Interviewer: The target is the conjugal transfer protein TraH from Chryseobacterium.

Target sequence: MKKTILNSSILLVISFFLFSCKKPKISFDLAKQELTECSNYGLKEVTIDNDSIDKKGFAVELPIILKWEGNTPTPRKISFNNVLKYYKITKDGKRLVSLKLMKNASYKISYHIIGKQDTEIKVWTNKNGKIYKATNENCDER

Starting binder: NAFVLWAEANLRAMKRRARAGKGLDELLALVEELRRKVVAKFRARKISPEDYDALMGEIDELRALVEEERRRQEAAQ

A model of the two together, with the target as the first chain:
């Protein structure tokens, strides 16, 4: 019941909140067709899973993986219209030259940092395979 | 390995379904079908022992997650 002990515990708790772990967060800008990592980790590896299932209930396609293989700091942004050459795009074990999404579908875009919680958003594609809706469209959403 | 990537994508999707709590009986059947496919691939030597062990461990974790959700729903009503 001593003030000194209680004040030290409160200060430790306040300090812990002030150092709050940055959770990785991602957003998708519809106008730019651009994925953004909202802090300073960068988009080192991104997995894009098609939500569509076949009649048995299994995924209809393999995930698309975007992996940064450049020697510069990992970018925080990926333009889906023009993926930089040092982003390796793979599907089914094969390297692709461009990112193409299924028409009239939805995807989970997830971002993983080893030892951190997975972060994901959902996006929807129109008849042309372009993303027209996302669950998080800007980094300022809390 | 294409099969491993496919199995992992399905496991991610099935975990999302388990957490949503929808269609758990159908999901359990699908989990067991996935297990059978993994065993078949391993017996055919199409995946490594390391990948087999990892996938079977993830399948076991998913099954436990689905069963826990079923118990939670039964306790609620």
């Amino acid at each position: 019941m001593k003030k000194t002990i209680l004040n030290s515990s409160i200060l430790l708790v306040i300090s812990f909140f002030l150092f709050s772990c940055k959770k990785p967060k991602i957003s998708f800008d519809l106008a730019k067709q651009e994925l953004t990592e909202c802090s300073n980790y960068g988009l080192k590896e991104v997995t894009i899973d098609n939500d569509s299932i076949d009649k048995k209930g299994f995924a209809v396609e393999l995930p698309i993986i975007l992996k940064w293989e450049g020697n510069t700091p990992t970018p925080r942004k990926i333009s889906f219209n023009n993926v930089l050459k040092y982003y390796k795009i793979t599907k089914d074990g094969k390297r692709l030259v461009s990112l193409k999404l299924m028409k009239n579908a939805s995807y989970k875009i997830s971002y993983h940092i080893i030892g951190k919680q997975d972060t994901e958003i959902k996006v929807w594609t129109n008849k042309n395979g372009k993303i027209y809706k996302a669950t998080n469209e800007n980094c300022d959403e809390r | 390995n294409a099969f491993v990537l496919w199995a992992e994508a399905n496991l991610r999707a099935m975990k999302r379904r388990a957490r949503a709590g929808k269609g758990l009986d159908e999901l359990l059947a699908l989990v067991e079908e996935l297990r059978r496919k993994v065993v078949a691939k391993f017996r055919a030597r199409k995946i490594s022992p390391e990948d087999y062990d990892a996938l079977m461990g993830e399948i076991d974790e998913l099954r436990a997650l689905v069963e826990e959700e079923r118990r939670r729903q039964e306790a609620a009503q």

Designer: Every structure and binding effect here is computed, and none is measured.

Interviewer: What happens to predicted binding when the binder carries R12A and R16K?

Designer: It probably deteriorates sharply, so the starting design remains the parent. On the binder's first helix, Arg12 and Arg16 both form salt bridges to target Asp49, and Arg16 also reaches target Glu120. Alanine has no charge and lysine offers fewer hydrogen bonds, but the variant cannot be placed reliably, so the cause is uncertain.

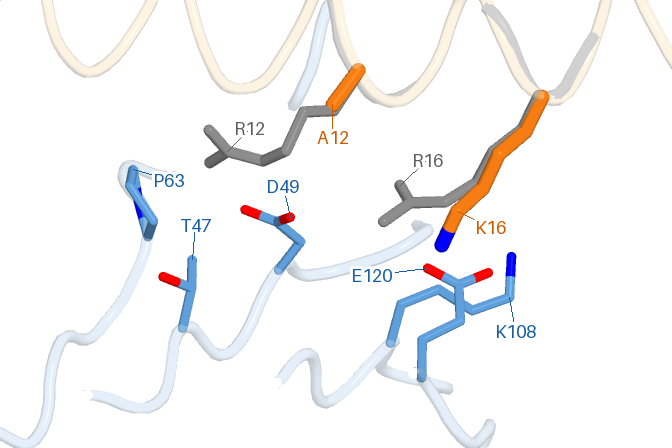
R12A and R16K, laid onto the parent's pose near Asp49, Lys108 and Glu120, with old side chains gray, new ones orange and target residues blue. Here and below, any dashes link polar atoms that lie close in one sampled model; the text counts only contacts that most of the models share.

Interviewer: Imagine a version differing from the parent only by A2S and A13Q. How would its affinity compare?

Designer: Predicted affinity is higher, and this becomes the parent. Both first-helix alanines contribute little contact. Ser2 now hydrogen-bonds to target Asp92, and Gln13 to the backbone of target Asp51. Each gives a target loop a polar partner, though either could account for the gain.

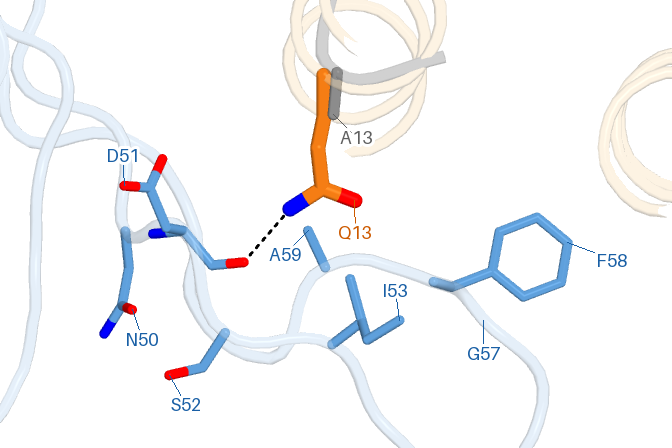
A13Q beside target Asp51, Ser52 and Ile53.

Interviewer: Do L5M and W6L improve complementarity at the interface?

Designer: No, predicted binding worsens, and the parent stays. On the first helix, Met5 keeps leucine's contact with target Asp92 and adds Pro63. Trp6 lies against target Phe58 and Leu62, whereas the smaller Leu6 reaches only Leu62. Losing that aromatic contact plausibly outweighs anything methionine adds.

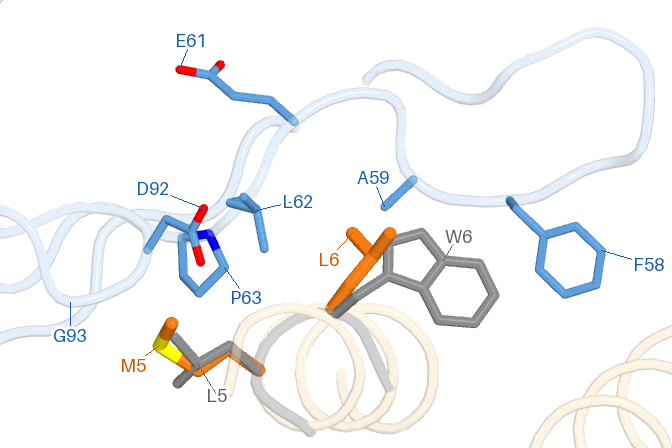
L5M and W6L with target Phe58, Leu62, Pro63 and Asp92.

Interviewer: Consider R12Q with M14G. Does the pair raise, lower or preserve binding?

Designer: It lowers predicted binding greatly, leaving no trustworthy model of the complex. Glutamine cannot reproduce Arg12's salt bridge to target Asp49. Glycine removes the Met14 side chain that rests on target Phe58, and may also loosen the first helix.

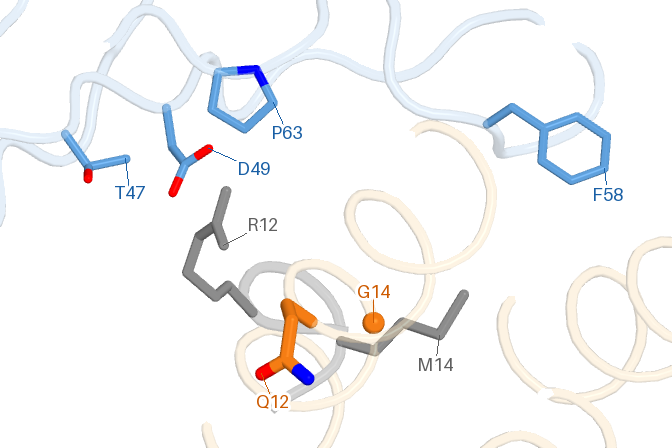
R12Q and M14G with target Asp49 and Phe58.

Interviewer: What happens with Q13Y and L30W?

Designer: Binding probably deteriorates severely. In the parent, Gln13 bonds to the target's Asp51 backbone, and Leu30, on the second helix, meets target Gly57 and Phe58. Two large rings might crowd that loop, but the variant's position is too uncertain to tell.

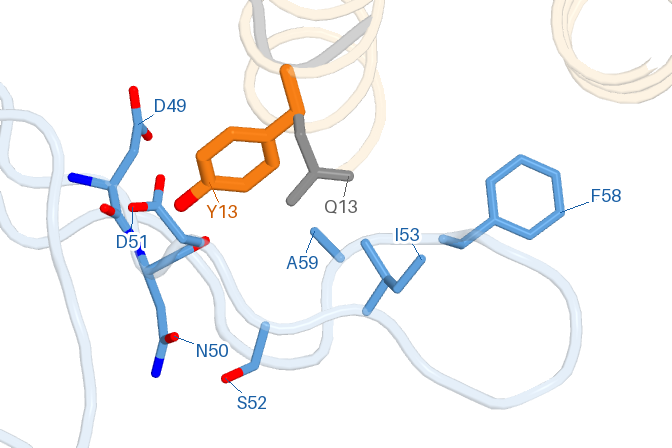
Q13Y, laid onto the parent's pose near target Asp51, Ile53 and Ala59.

Interviewer: How would a version with R16L and E33Q compare?

Designer: Its expected affinity is far lower, and no dependable arrangement emerges. Leucine gives up Arg16's salt bridges to target Asp49 and Glu120, and may be too short to cover Lys108. Glutamine neutralizes the second helix's Glu33, which touches target Phe58. Their effects cannot be separated.

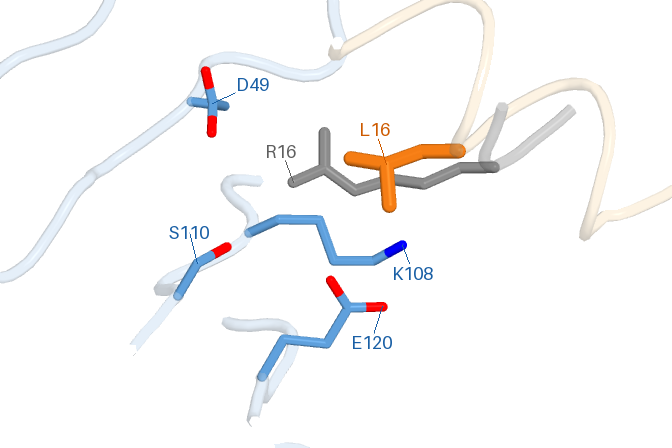
R16L facing target Asp49, Lys108 and Glu120.

Interviewer: Do S2I and N10Y make a better fit?

Designer: No, predicted binding is much worse, with no reliable placement. Isoleucine cannot make Ser2's hydrogen bond to target Asp92. Asn10, on the first helix, nestles against target Phe58 and Ala59 and bonds to the Ala59 backbone. Tyrosine is probably too bulky for such a close approach.

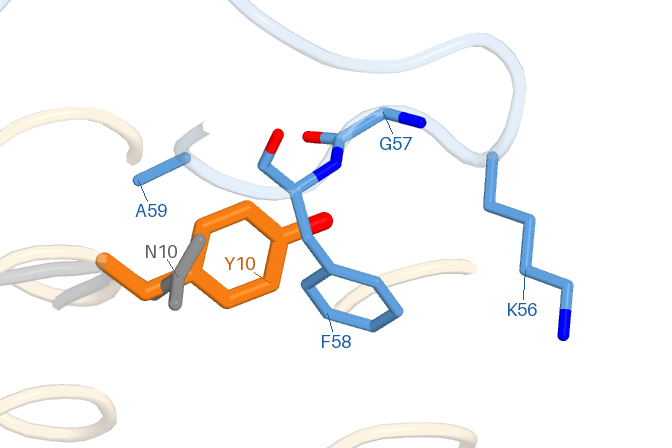
N10Y, laid onto the parent's pose beside target Phe58 and Ala59.

Interviewer: Does A9S with R16Q raise, lower or preserve binding?

Designer: It lowers predicted binding a great deal, and the complex is poorly defined. Serine puts a hydroxyl where the first helix's Ala9 meets nonpolar target Pro63. Glutamine has neither Arg16's charge nor its reach across target Asp49, Lys108 and Glu120. Either could hurt.

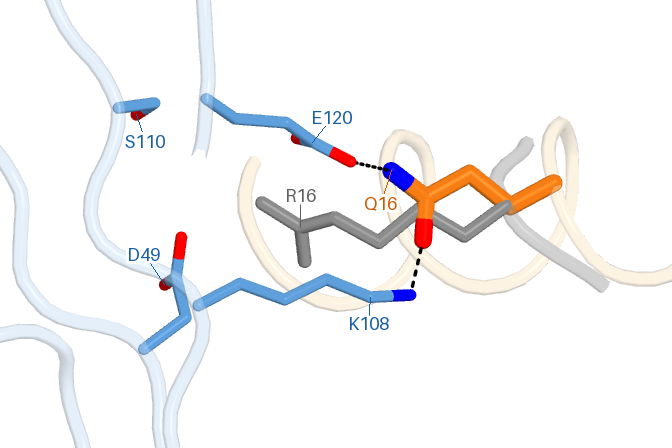
R16Q near target Asp49, Lys108 and Glu120.

Interviewer: What happens when the binder carries S2N and A9Y?

Designer: Binding probably deteriorates sharply. Asn2 loses serine's hydrogen bond to target Asp92. Tyr9 extends alanine's Pro63 contact to target Ala59, Leu62 and Asp49, hydrogen-bonding to the last, and binder Glu33 pairs with target Lys56. However, binder Arg12 loses its bridge to Asp49, and Met14 leaves target Phe58. The ring seems to gain contacts by displacing more useful ones.

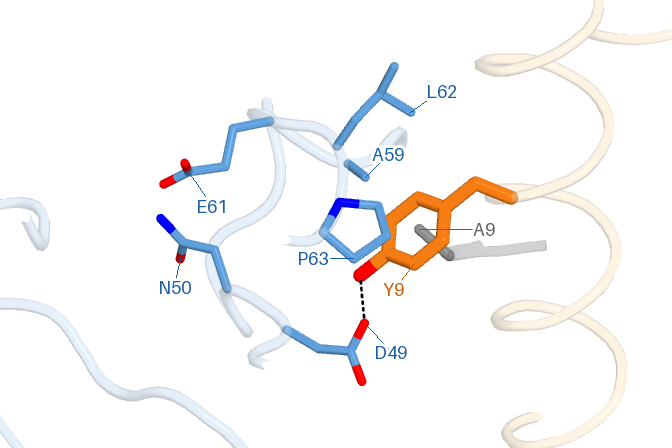
A9Y among target Asp49, Ala59, Leu62 and Pro63.

Interviewer: Imagine the parent with Q13S and L30W. How does affinity compare?

Designer: It is predicted to be lower. Ser13 loses the bond to the target's Asp51 backbone and only grazes Ile53. Trp30 trades leucine's contact with target Phe58 for Ile53 and Lys56, including a backbone hydrogen bond, while binder Arg17 also meets Ile53. These gains apparently fall short. The drop is milder than with Q13Y and L30W, so alongside Trp30, serine suits position 13 better than tyrosine.

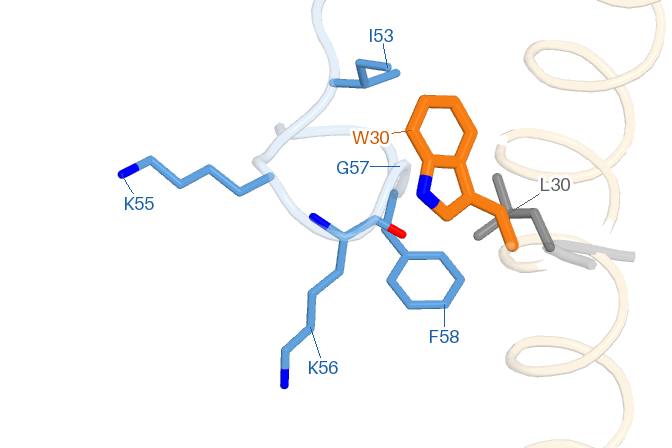
L30W beside target Ile53, Lys56, Gly57 and Phe58.

Interviewer: Do E32R and K37L improve complementarity?

Designer: No, predicted binding is about unchanged, and neither is kept. Both sit on the second helix, where position 32 stays clear of the target. Leu37 touches target Phe58 as Lys37 does, suggesting that lysine's hydrocarbon stem matters more here than its charge.

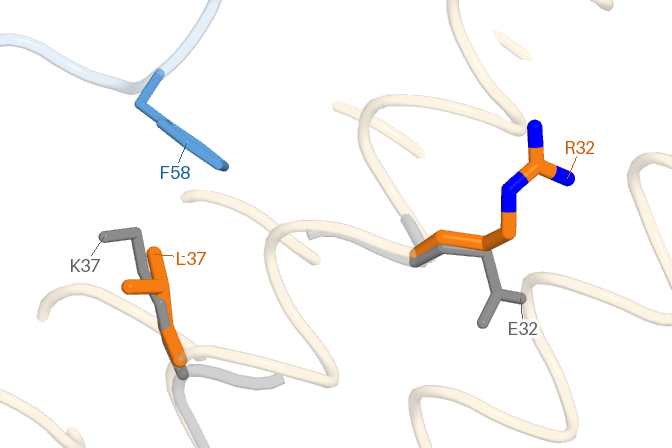
E32R and K37L, with target Phe58.

Interviewer: Consider R12N and K37Y. Which way does binding go?

Designer: The prediction falls steeply. Tyr37 keeps the contact with target Phe58 and adds a hydrogen bond to Lys56, but the short, neutral Asn12 only brushes target Asp49. Binder Arg16 also loses its bridge to target Glu120, while settling against Asp49. The lost charge pairs are the likelier cause.

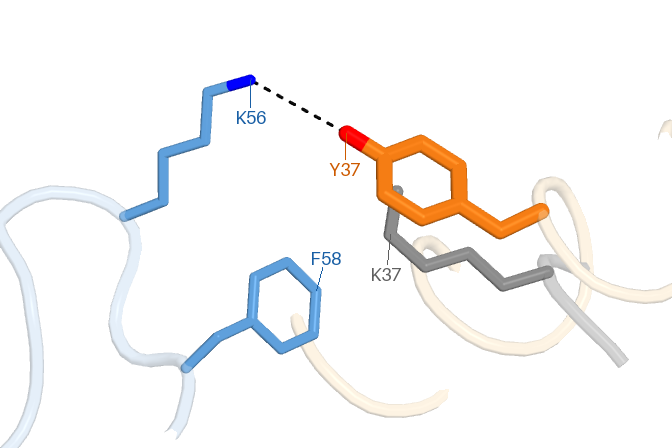
K37Y beside target Lys56 and Phe58.

Interviewer: What happens to binding with R16W and R19K?

Designer: It probably improves, and this becomes the parent. Arg16 bridges target Asp49 and Glu120 but sits close to the like-charged Lys108. Trp16 lies across all three strand residues, plausibly offering broad coverage without the repulsion, so a positive charge is not essential here. Binder Ala9's contact with target Pro63 fades. Position 19, also on the first helix, has no lasting contact either way, which points to tryptophan without isolating it.

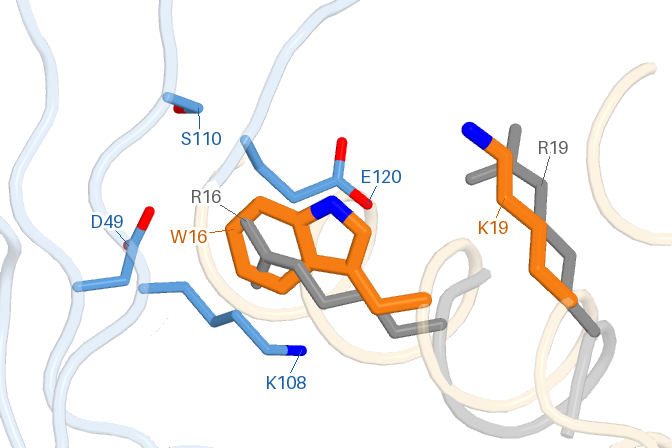
R16W and R19K, with target Asp49, Lys108 and Glu120.

Interviewer: How would a version differing only by R36Q and V39I compare?

Designer: Predicted affinity is comparable, so the parent stays. Neither second-helix position engages the target before or after. A salt bridge appears between binder Glu33 and target Lys56, without evident benefit.

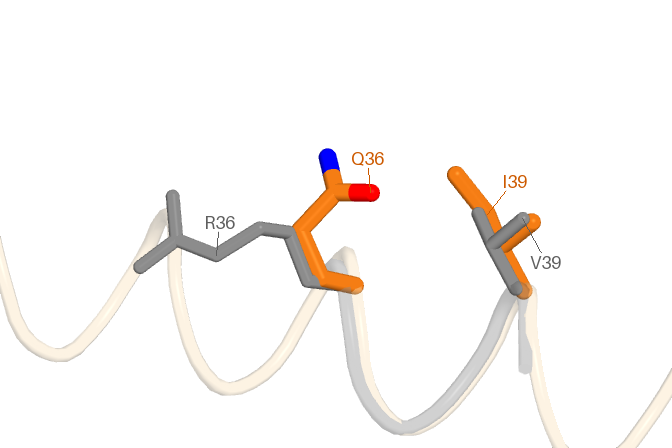
R36Q and V39I, with no target residue close enough to draw.

Interviewer: Do G23P and D60L improve the fit?

Designer: No, computed binding stays roughly level, and neither is carried forward. Proline should stiffen the binder loop at position 23, and leucine removes a charge from the third helix, but both sites remain away from the target.

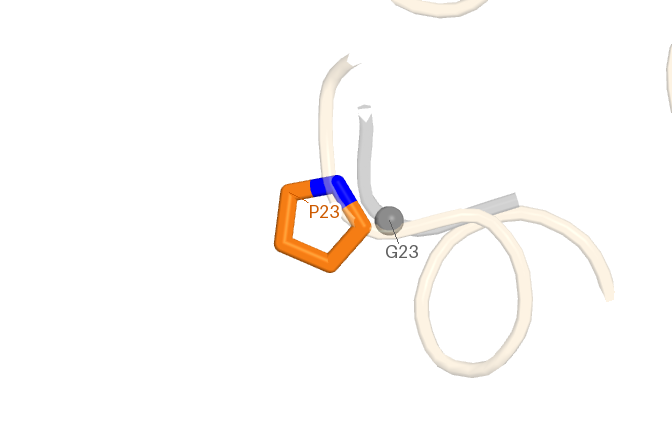
G23P, with no target residue within drawing range.

Interviewer: Does A9G with R12L raise, lower or preserve binding?

Designer: It lowers predicted binding drastically, with no convincing placement. Ala9 now only skims target Asp49, Ala59 and Pro63, but glycine may destabilize its helix. Leucine cannot replace Arg12's salt bridge to Asp49, a loss shared by every replacement at that position.

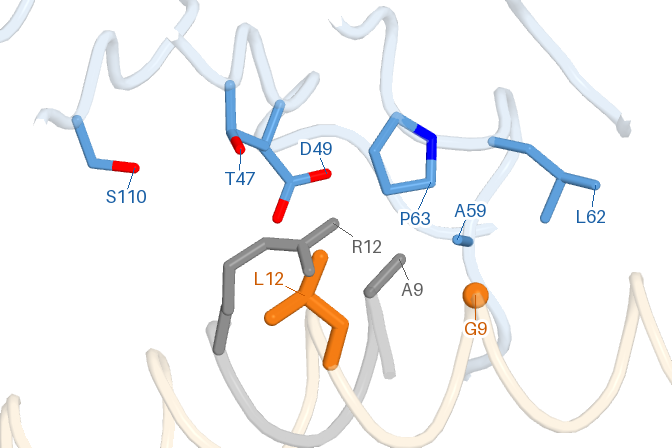
A9G and R12L near target Asp49, Ala59 and Pro63.

Interviewer: What happens when the binder carries N10H and R17L?

Designer: Binding probably deteriorates greatly, and the variant's position is unclear. In the parent, Asn10 and Arg17 reach from the first helix to hydrogen-bond with the target backbone at Ala59 and Gly57, respectively. Leucine's side chain cannot do that, and histidine may not match asparagine's geometry.

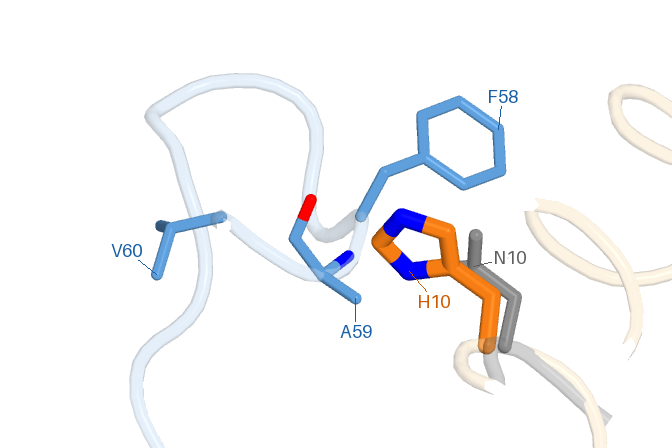
N10H, laid onto the parent's pose near target Phe58 and Ala59.

Interviewer: Imagine the parent with L5F and Q13E. How would affinity compare?

Designer: It is expected to be far lower. Phe5 keeps leucine's contact with target Asp92 and adds Pro63. Gln13 by now only skirts the target loop around Asp51, whereas Glu13 bridges to target Lys108 but brings negative charge close to Asp51. Binder Trp16 also loses touch with target Asp49. Repulsion and that lost contact may outweigh the new bridge.

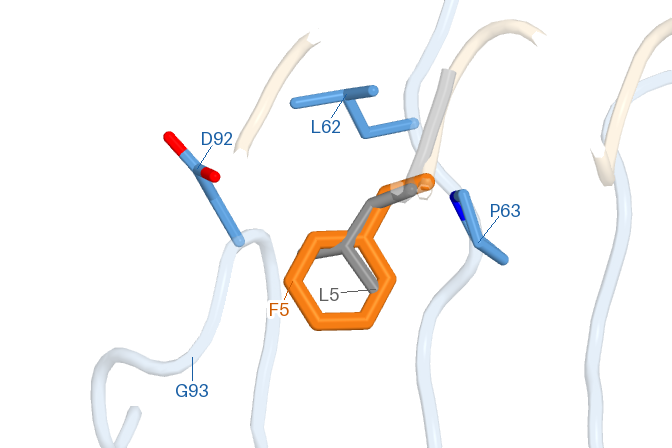
L5F beside target Leu62, Pro63 and Asp92.

Interviewer: Which design comes out best overall?

Designer: The one carrying A2S, A13Q, R16W and R19K. Its predicted binding is far better than the starting design's, with a confidently modelled interface.

Final sequence: NSFVLWAEANLRQMKWRAKAGKGLDELLALVEELRRKVVAKFRARKISPEDYDALMGEIDELRALVEEERRRQEAAQ

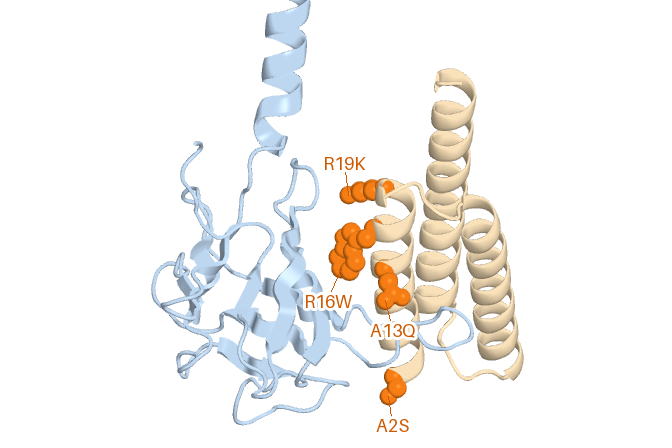
The final complex, with the target pale blue, the binder pale orange and side chains that differ from the start as orange spheres.

Interviewer: What does this target want from a binder?

Designer: The predictions favor surrounding target Phe58 with binder Trp6, Met14, Leu30, Glu33 and Lys37, where leucine also appears acceptable at 37. They favor hydrogen bonds to the same loop's backbone from Asn10 and Arg17. Against the target's strands, they favor Arg12 paired with Asp49, and a broad aromatic side chain, tryptophan, at 16. Ser2 and Leu5 meet target Asp92, while alanine at 9 and a neutral glutamine at 13 suit the space beside the loops.

The predictions argue against removing the charge at 12, shrinking Trp6, adding rings at 9, 10 or 30, and placing an acid near target Asp51. The replacements tried away from the interface make little difference. Every round changes two residues, so these preferences for single positions remain inferences.